Biochemist: The target is an FGGY family carbohydrate kinase from Staphylococcus aureus.

Target sequence: GRPIYHASVWQSRQTQSICHELKEQGHEETFRNKTGLLLDPYFAGTKVKWILDNVDGAREKAENGDLLFGTIDTWLVWKLSGGEAHITDYSDASRTLMYNIYDLQWDDELLDLLNVPKQLLPEVKESSEIYAHTK

Starting nanobody binder, numbered sequentially along the chain: QVQLQESGGGLVQPGGSLRLSCAASGSSYHILNGGWYRQVPGKERELVATIFSYDLTAFADSARGRFTISRGNAKNTVYLQMNNLKPEDTAVYYCWSEDEDHPGEETWGQGTQVTVSS

Folding the sequences together gives this model.
């Protein structure tokens, strides 16, 4: 199966510079207006960007569909489905800095600003639908 | 409770090498993500190296090119090979891991001292 990355545990120092650069470029309002979040190292979008920029071969794999990102629930479903389901719920997606909470979809402008290829992102579903996949 | 056991620390001359080992206390514990942080007294812990699922790796700039990270034959073990050590590498090195069956839950070791000094 394809590798799946779970964004957790990183010390925020590594992604602080990403947040700083986006703020200097004037993008904080764009992120806030679309996600309801401030630019902060805590959120997964900056961690995904860091991985793609700093791990050899990761960006190429992501662009080829050979590397996937997931939240904690995405990983559990992926594991339990034997690699057949790559999904997250709206609550987890909304905390990534990549999800438009008004259009209820991954936001192409935010993904461009973070340089994250859309094909590594899970499909977004209702939480009850996520639970059904784990049964 | 699963515990991580670090080993391989010690005193070494500048330019020398050490290999740190991190082993989880159960052979059924499968490290999904794991790695090494280090801490100099009075400073925050800093990233040294991480190994992710499917053996993708990342390194701090200070470690890149000198250190390598790998998994052992058993899924409960991670190694840090440190080459060309410098006095500024002196620190307590902590292993951390995230279990395959409990994603999002991190476990930390107690730390092993690395001292680079003549």
């Amino acid at each position: 199966g394809r590798p799946i990355y779970h964004a957790s545990v990183w010390q925020s120092r590594q992604t602080q510079s990403i947040c700083h650069e986006l703020k200097e470029q004037g993008h904080e309002e764009t992120f806030r207006n679309k996600t309801g979040l401030l630019l902060d190292p805590y959120f997964a979008g900056t961690k995904v960007k860091w991985i793609l920029d700093n791990v050899d071969g990761a960006r190429e794999k992501a662009e080829n569909g050979d590397l996937l990102f997931g939240t904690i629930d995405t990983w559990l479903v992926w594991k339990l489905s034997g690699g057949e389901a790559h999904i997250t719920d709206y609550s987890d997606a909304s905390r990534t800095l990549m999800y438009n909470i008004y259009d209820l979809q991954w936001d192409d402008e935010l993904l461009d600003l973070l340089n994250v290829p859309k094909q590594l992102l899970p499909e977004v579903k209702e939480s009850s639908e996520i639970y059904a996949h784990t049964k | 409770q699963v515990q991580l056991q670090e080993s391989g620390g010690g005193l070494v001359q500048p330019g020398g090498s050490l290999r740190l080992s991190c082993a989880a206390s159960g052979s059924s514990y499968h490290i999904l993500n794991g790695g090494w942080y280090r801490q100099v007294p009075g400073k925050e812990r800093e990233l040294v190296a991480t190994i992710f699922s499917y053996d993708l790796t990342a390194f701090a700039d200070s470690a890149r090119g000198r250190f390598t990270i790998s998994r052992g034959n058993a899924k409960n073990t991670v190694y840090l090979q440190m080459n060309n050590l410098k006095p500024e590498d002196t620190a307590v090195y902590y292993c951390w891991s995230e279990d395959e069956d409990h994603p999002g839950e991190e476990t930390w070791g107690q730390g092993t001292q690395v001292t680079v000094s003549s």

All structures and binding effects here are computed predictions, not measurements.

The first candidate has F to Y at position 52, S to L at 53 and T to F at 57. For binding, is it an upgrade or a downgrade?

Structural biologist: A predicted downgrade. In the parent, our best design so far, CDR2 residue F52 lies against target Y5, W10, I51 and V55, S53 hydrogen-bonds to the target's I4 backbone, and T57 grazes target V55. The candidate cannot be placed reliably, so its contacts are unknown.

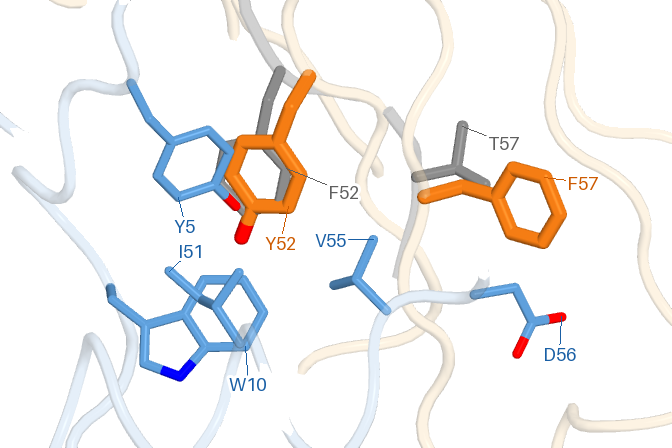
F to Y at 52 and T to F at 57, old side chains gray and new orange, with target Y5, W10, I51 and V55 in blue. The close-ups each come from a single predicted structure, whose polar contacts are dashed; the text follows the consensus of the predictions, so the two can differ.

Biochemist: Do L to A at position 32, F to Y at 52 and S to H at 53 make the association less stable?

Structural biologist: Yes, the modelled association becomes less stable. The parent's L32, in CDR1, rests on target W75. No dependable structure emerges, but alanine may fall short of that ring, and tyrosine's hydroxyl may be costly to bury.

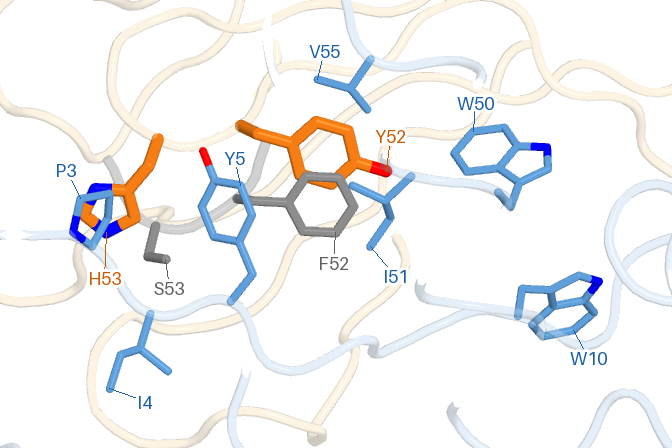
F to Y at 52 and S to H at 53, with target I4, Y5, W10 and V55.

Biochemist: With N to I at position 33 and E to I at 98, would binding suffer?

Structural biologist: Yes, predicted binding would suffer. The parent's N33 and E98 only brush target H6, with E98 also near target V9. These faint contacts don't explain the loss, and the new arrangement is uncertain.

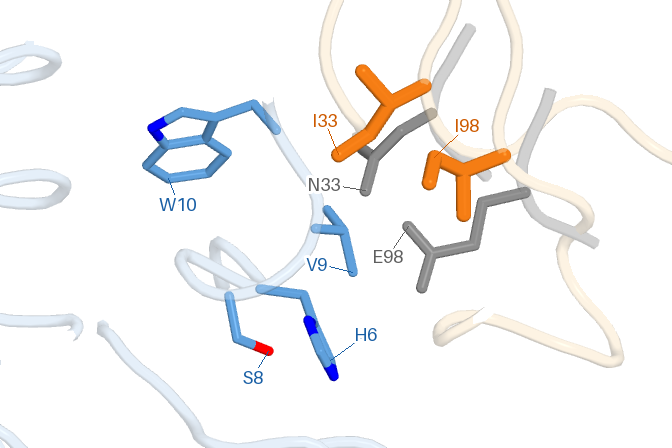
E to I at 98 and N to I at 33, with target H6, S8, V9 and W10.

Biochemist: I'm considering ordering T to M at position 50 with G to T at 104. Does it bind better or worse than the parent?

Structural biologist: Better; predicted binding improves. Binder M50 keeps threonine's contact with target W10, although binder F52 loses its own. In CDR3, T104 settles against target V9 and I72, where glycine only skimmed H6 and I72. The added bulk plausibly fills space, though neither substitution can take sole credit. This becomes the parent.

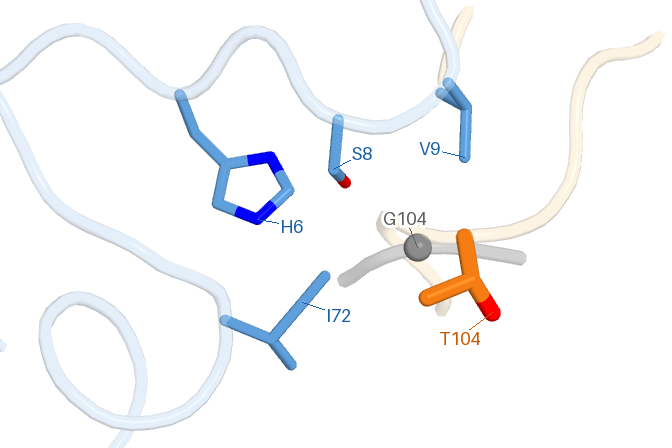
G to T at 104, with target H6, V9 and I72.

Biochemist: We're choosing designs to keep. Should L to M at position 56 with E to F at 98 bind worse than the parent?

Structural biologist: Yes, far worse, by prediction. The parent's L56 leans on target V55 and K61, while its E98 now contacts target V9 and hydrogen-bonds to the W10 backbone. The candidate's placement is unresolved, but a phenylalanine side chain cannot make that bond.

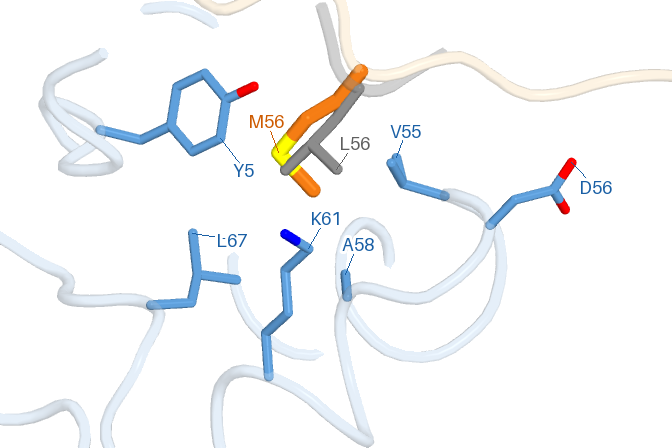
L to M at 56, with target V55 and K61.

Biochemist: Is L to A at position 32 with M to T at 50 an upgrade or a downgrade?

Structural biologist: A computed downgrade. Both shorten side chains that meet target tryptophans: binder L32 lies on W75, and binder M50 on W10. Poorer coverage of those rings is a reasonable guess, with no trustworthy structure to confirm it.

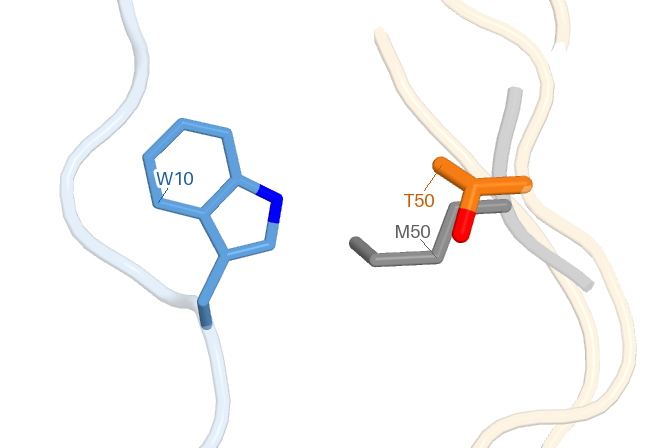
M to T at 50, with target W10.

Biochemist: Do E to Y at position 98, E to T at 100 and T to I at 104 destabilize the association?

Structural biologist: Yes, it is predicted to be far less stable. In the parent, E98 bonds to the target's W10 backbone, E100 touches target W75 and forms a salt bridge with K79, and T104 meets target V9 and I72. The new geometry is unclear, but removing both carboxylates probably costs CDR3 its polar anchors.

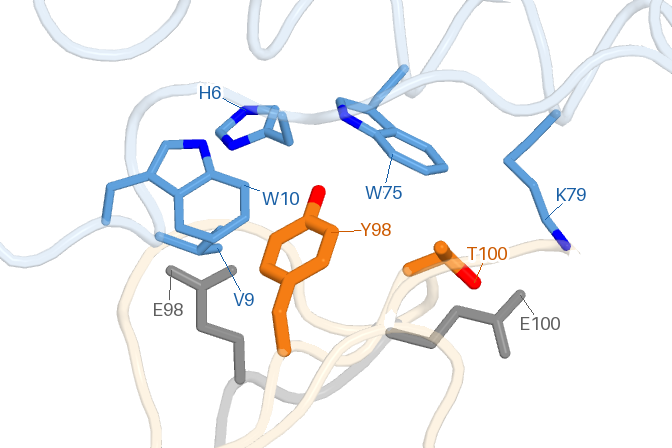
E to Y at 98 and E to T at 100, with target V9, W10, W75 and K79.

Biochemist: Would binding suffer with S to M at position 53 and D to N at 101?

Structural biologist: No, it is expected to hold steady. Binder M53 gives up serine's bond to the target's I4 backbone and merely grazes I4 and Y5. Binder N101 loses aspartate's salt bridge to target K79 and finds no lasting partner. Neither interaction seems essential, and the parent stays.

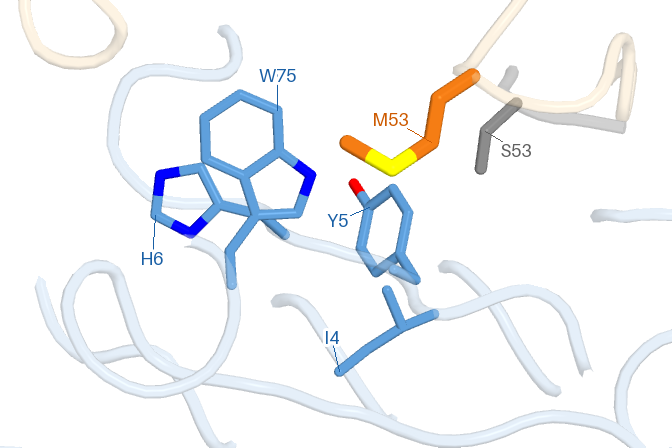
S to M at 53, with target I4 and Y5.

Biochemist: Suppose I order S to G at position 53, E to D at 98 and E to H at 106. Better or worse?

Structural biologist: Much worse; predicted binding drops sharply, with no reliable placement. Glycine removes the hydroxyl that bonds to target I4, and aspartate, though still acidic, may be too short to reach the target's W10 backbone. The parent's E106 only skims target V9 and Q11.

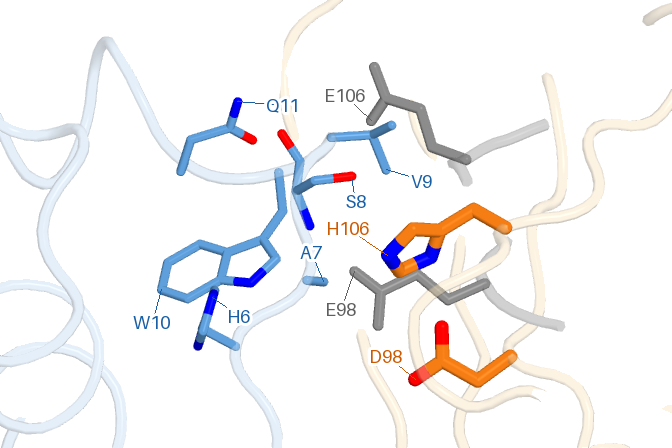
E to D at 98 and E to H at 106, with target V9, W10 and Q11.

Biochemist: In deciding what to keep, should we expect worse binding from T to Q at position 57 with P to R at 103?

Structural biologist: No, it is predicted to be about the same. Binder Q57, like threonine, hardly reaches target V55 and D56. Binder R103 lies against target I72 where proline met W75, and binder Y37 loses target Q11. The changes may offset each other, and the parent is retained.

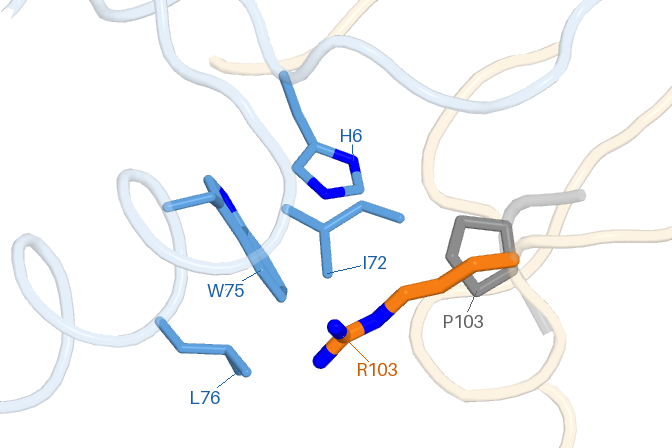
P to R at 103, the old binder laid onto the new pose, with target I72 and W75.

Biochemist: Take Y to F at position 54, L to G at 56 and T to K at 57. Upgrade or downgrade?

Structural biologist: A large predicted upgrade, and the new parent. Binder Y54 rests on target P3, whereas F54 nestles among target I51, V55 and L67. Binder G56 gives up leucine's packing, and K57 stays peripheral. Losing the hydroxyl and the neighboring bulk may together let the ring reach this hydrophobic patch. Elsewhere, binder F52 gains target W50 and binder P103 gains target I72, while binder W108 loses target Q11.

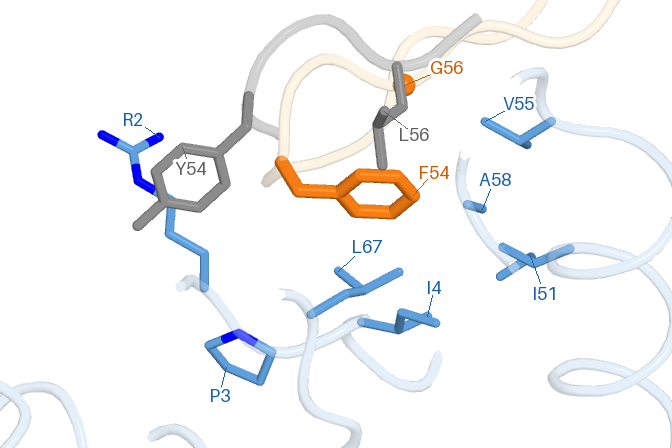
Y to F at 54 and L to G at 56, with target P3, I51, V55 and L67.

Biochemist: Do L to I at position 32, K to Y at 57 and E to N at 106 make the association less stable?

Structural biologist: Yes, computed stability falls. Binder I32 meets target H6 instead of W75, while positions 57 and 106 remain marginal. Binder E44 also loses its salt bridge with target R13, and binder E98 its packing against target V9. Isoleucine's branch near the backbone may suit the tryptophan less well.

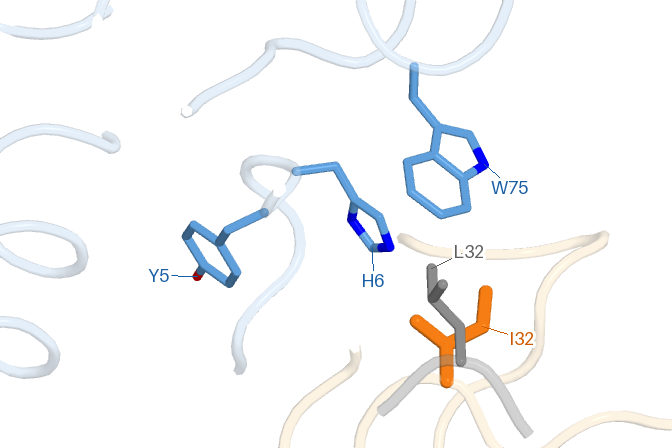
L to I at 32, with target H6 and W75.

Biochemist: With F to Y at position 54, G to R at 56 and E to Y at 106, would binding suffer?

Structural biologist: Yes, predicted binding would suffer badly. The parent's F54 sits among target I51, V55 and L67, while its G56 and E106 scarcely touch the target. Restoring the hydroxyl beside a bulky arginine could exclude the ring, though the candidate's structure is too uncertain to tell.

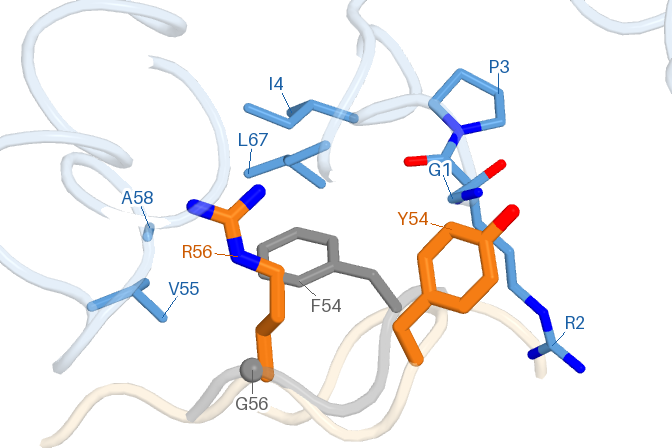
F to Y at 54 and G to R at 56, laid onto the parent's pose, with target P3, V55 and L67.

Biochemist: Before I order F to P at position 52, F to L at 54 and T to N at 104, does it bind better or worse?

Structural biologist: Far worse in the prediction, with no settled arrangement. The binder loses two rings that together cover target W50, I51, V55 and L67, plus the threonine against target I72. Proline might also distort CDR2.

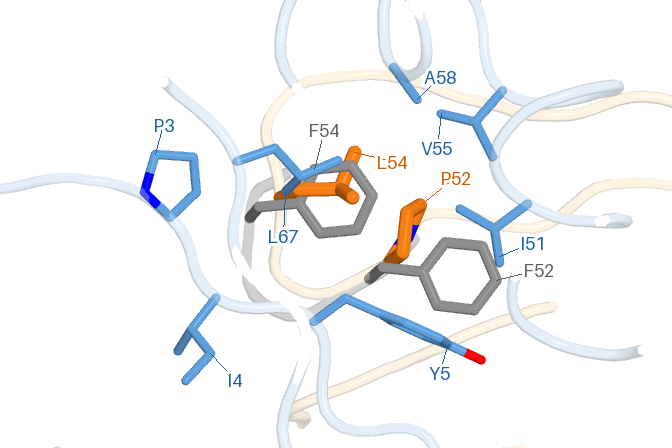
F to L at 54 and F to P at 52, with target I51, V55 and L67.

Biochemist: For our shortlist, should F to M at position 52 with F to D at 54 bind worse than the parent?

Structural biologist: No, it is predicted to bind better, and becomes the parent. Binder M52 keeps target V55 and trades W50 and I51 for Y5. Binder D54 leaves the hydrophobic patch for target P3 and Y5, hydrogen-bonding to Y5 and forming a salt bridge with target K61. This region apparently accepts either a nonpolar ring or a well-partnered charge.

Binder K57 also gains a backbone-to-backbone hydrogen bond with target D56, binder A58 meets target V55, and binder E98 bonds to target H6. In exchange, packing on target Q11 and V9 is lost, as is binder E100's backbone hydrogen bond with target W75.

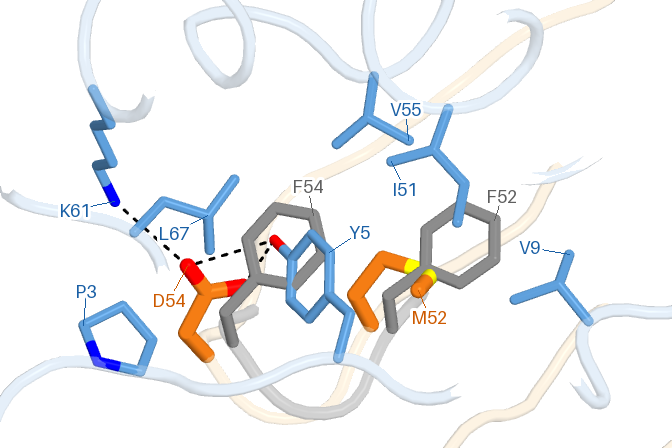
F to D at 54 and F to M at 52, with target P3, Y5, V55 and K61.

Biochemist: Is M to F at position 52 with K to T at 57 an upgrade or a downgrade?

Structural biologist: A large predicted downgrade. Binder F52 keeps target Y5 and V55 and adds I51, but T57 loses the backbone bond to target D56. Binder A58 loses target V55, and binder R64 its salt bridge with D56. Since threonine has the same backbone groups as lysine, I suspect a shifted loop, which either substitution could cause.

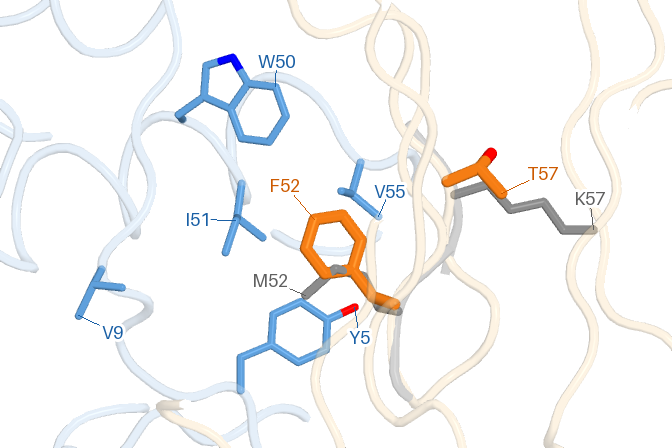
M to F at 52 and K to T at 57, with target Y5, I51 and V55.

Biochemist: Do N to L at position 33 and M to I at 50 weaken the association?

Structural biologist: Yes, the modelled association is far less stable. The parent's M50 now lies against target W50, and its N33 just brushes target H6. The new contacts can't be assigned, but isoleucine may lack methionine's reach, or asparagine may help shape CDR1.

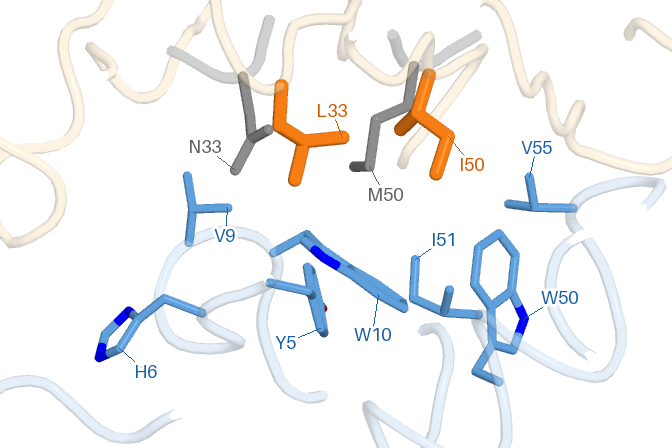
M to I at 50 and N to L at 33, with target H6, W10 and W50.

Biochemist: Would binding suffer with L to F at position 32, S to N at 53 and G to T at 56?

Structural biologist: Yes, predicted binding would suffer greatly. The parent's L32 rests on target W75, while its S53 and G56 lightly touch the target around I4, Y5 and V55. Larger side chains might crowd these spots, but there is no credible structure to check.

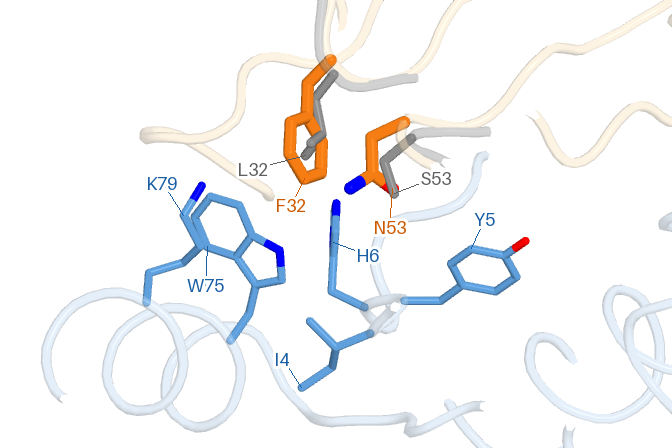
L to F at 32 and S to N at 53, laid onto the parent's pose, with target I4, Y5 and W75.

Biochemist: Which design is best overall?

Structural biologist: The one carrying T to M at position 50, F to M at 52, Y to D at 54, L to G at 56, T to K at 57 and G to T at 104. It is predicted to bind far better than the start, with moderate confidence in its interface.

Its sequence: QVQLQESGGGLVQPGGSLRLSCAASGSSYHILNGGWYRQVPGKERELVAMIMSDDGKAFADSARGRFTISRGNAKNTVYLQMNNLKPEDTAVYYCWSEDEDHPTEETWGQGTQVTVSS

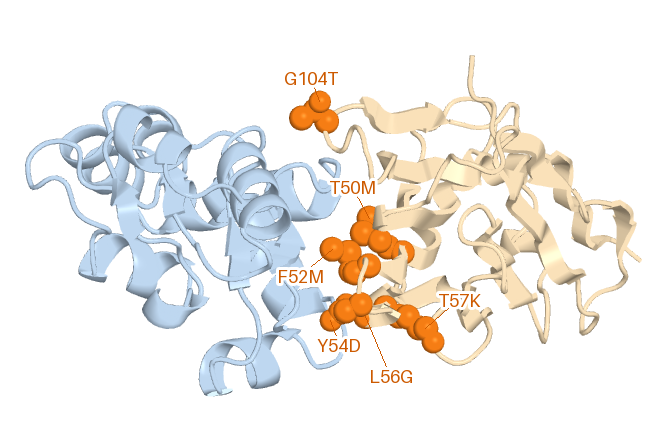
The final complex, target pale blue and binder pale orange, with side chains that differ from the start as orange spheres.

Biochemist: So what does this target want from a binder?

Structural biologist: The predictions favor nonpolar packing on its aromatic and aliphatic residues. On the binder, that means L32 against target W75, L47 and M50 against target W50, flexible M52 against target Y5 and V55, and small A58 against target W50 and V55. Binder W96 covers target W10, while P103 and T104 cover target I72.

They also favor polar groups with specific partners: binder D54 with target Y5 and K61, binder E98 with target H6 and S8, binder E100 with target K79, and binder E44 with target R13. Target D56 engages both the binder's R64 and its K57 backbone.

Binder positions 53, 101 and 103 tolerate some change. The predictions argue against replacing L32, N33, M50 or E98, adding bulk at G56, or reverting M52 and K57 together. Because the substitutions come in groups, these cautions apply most firmly to the combinations tried.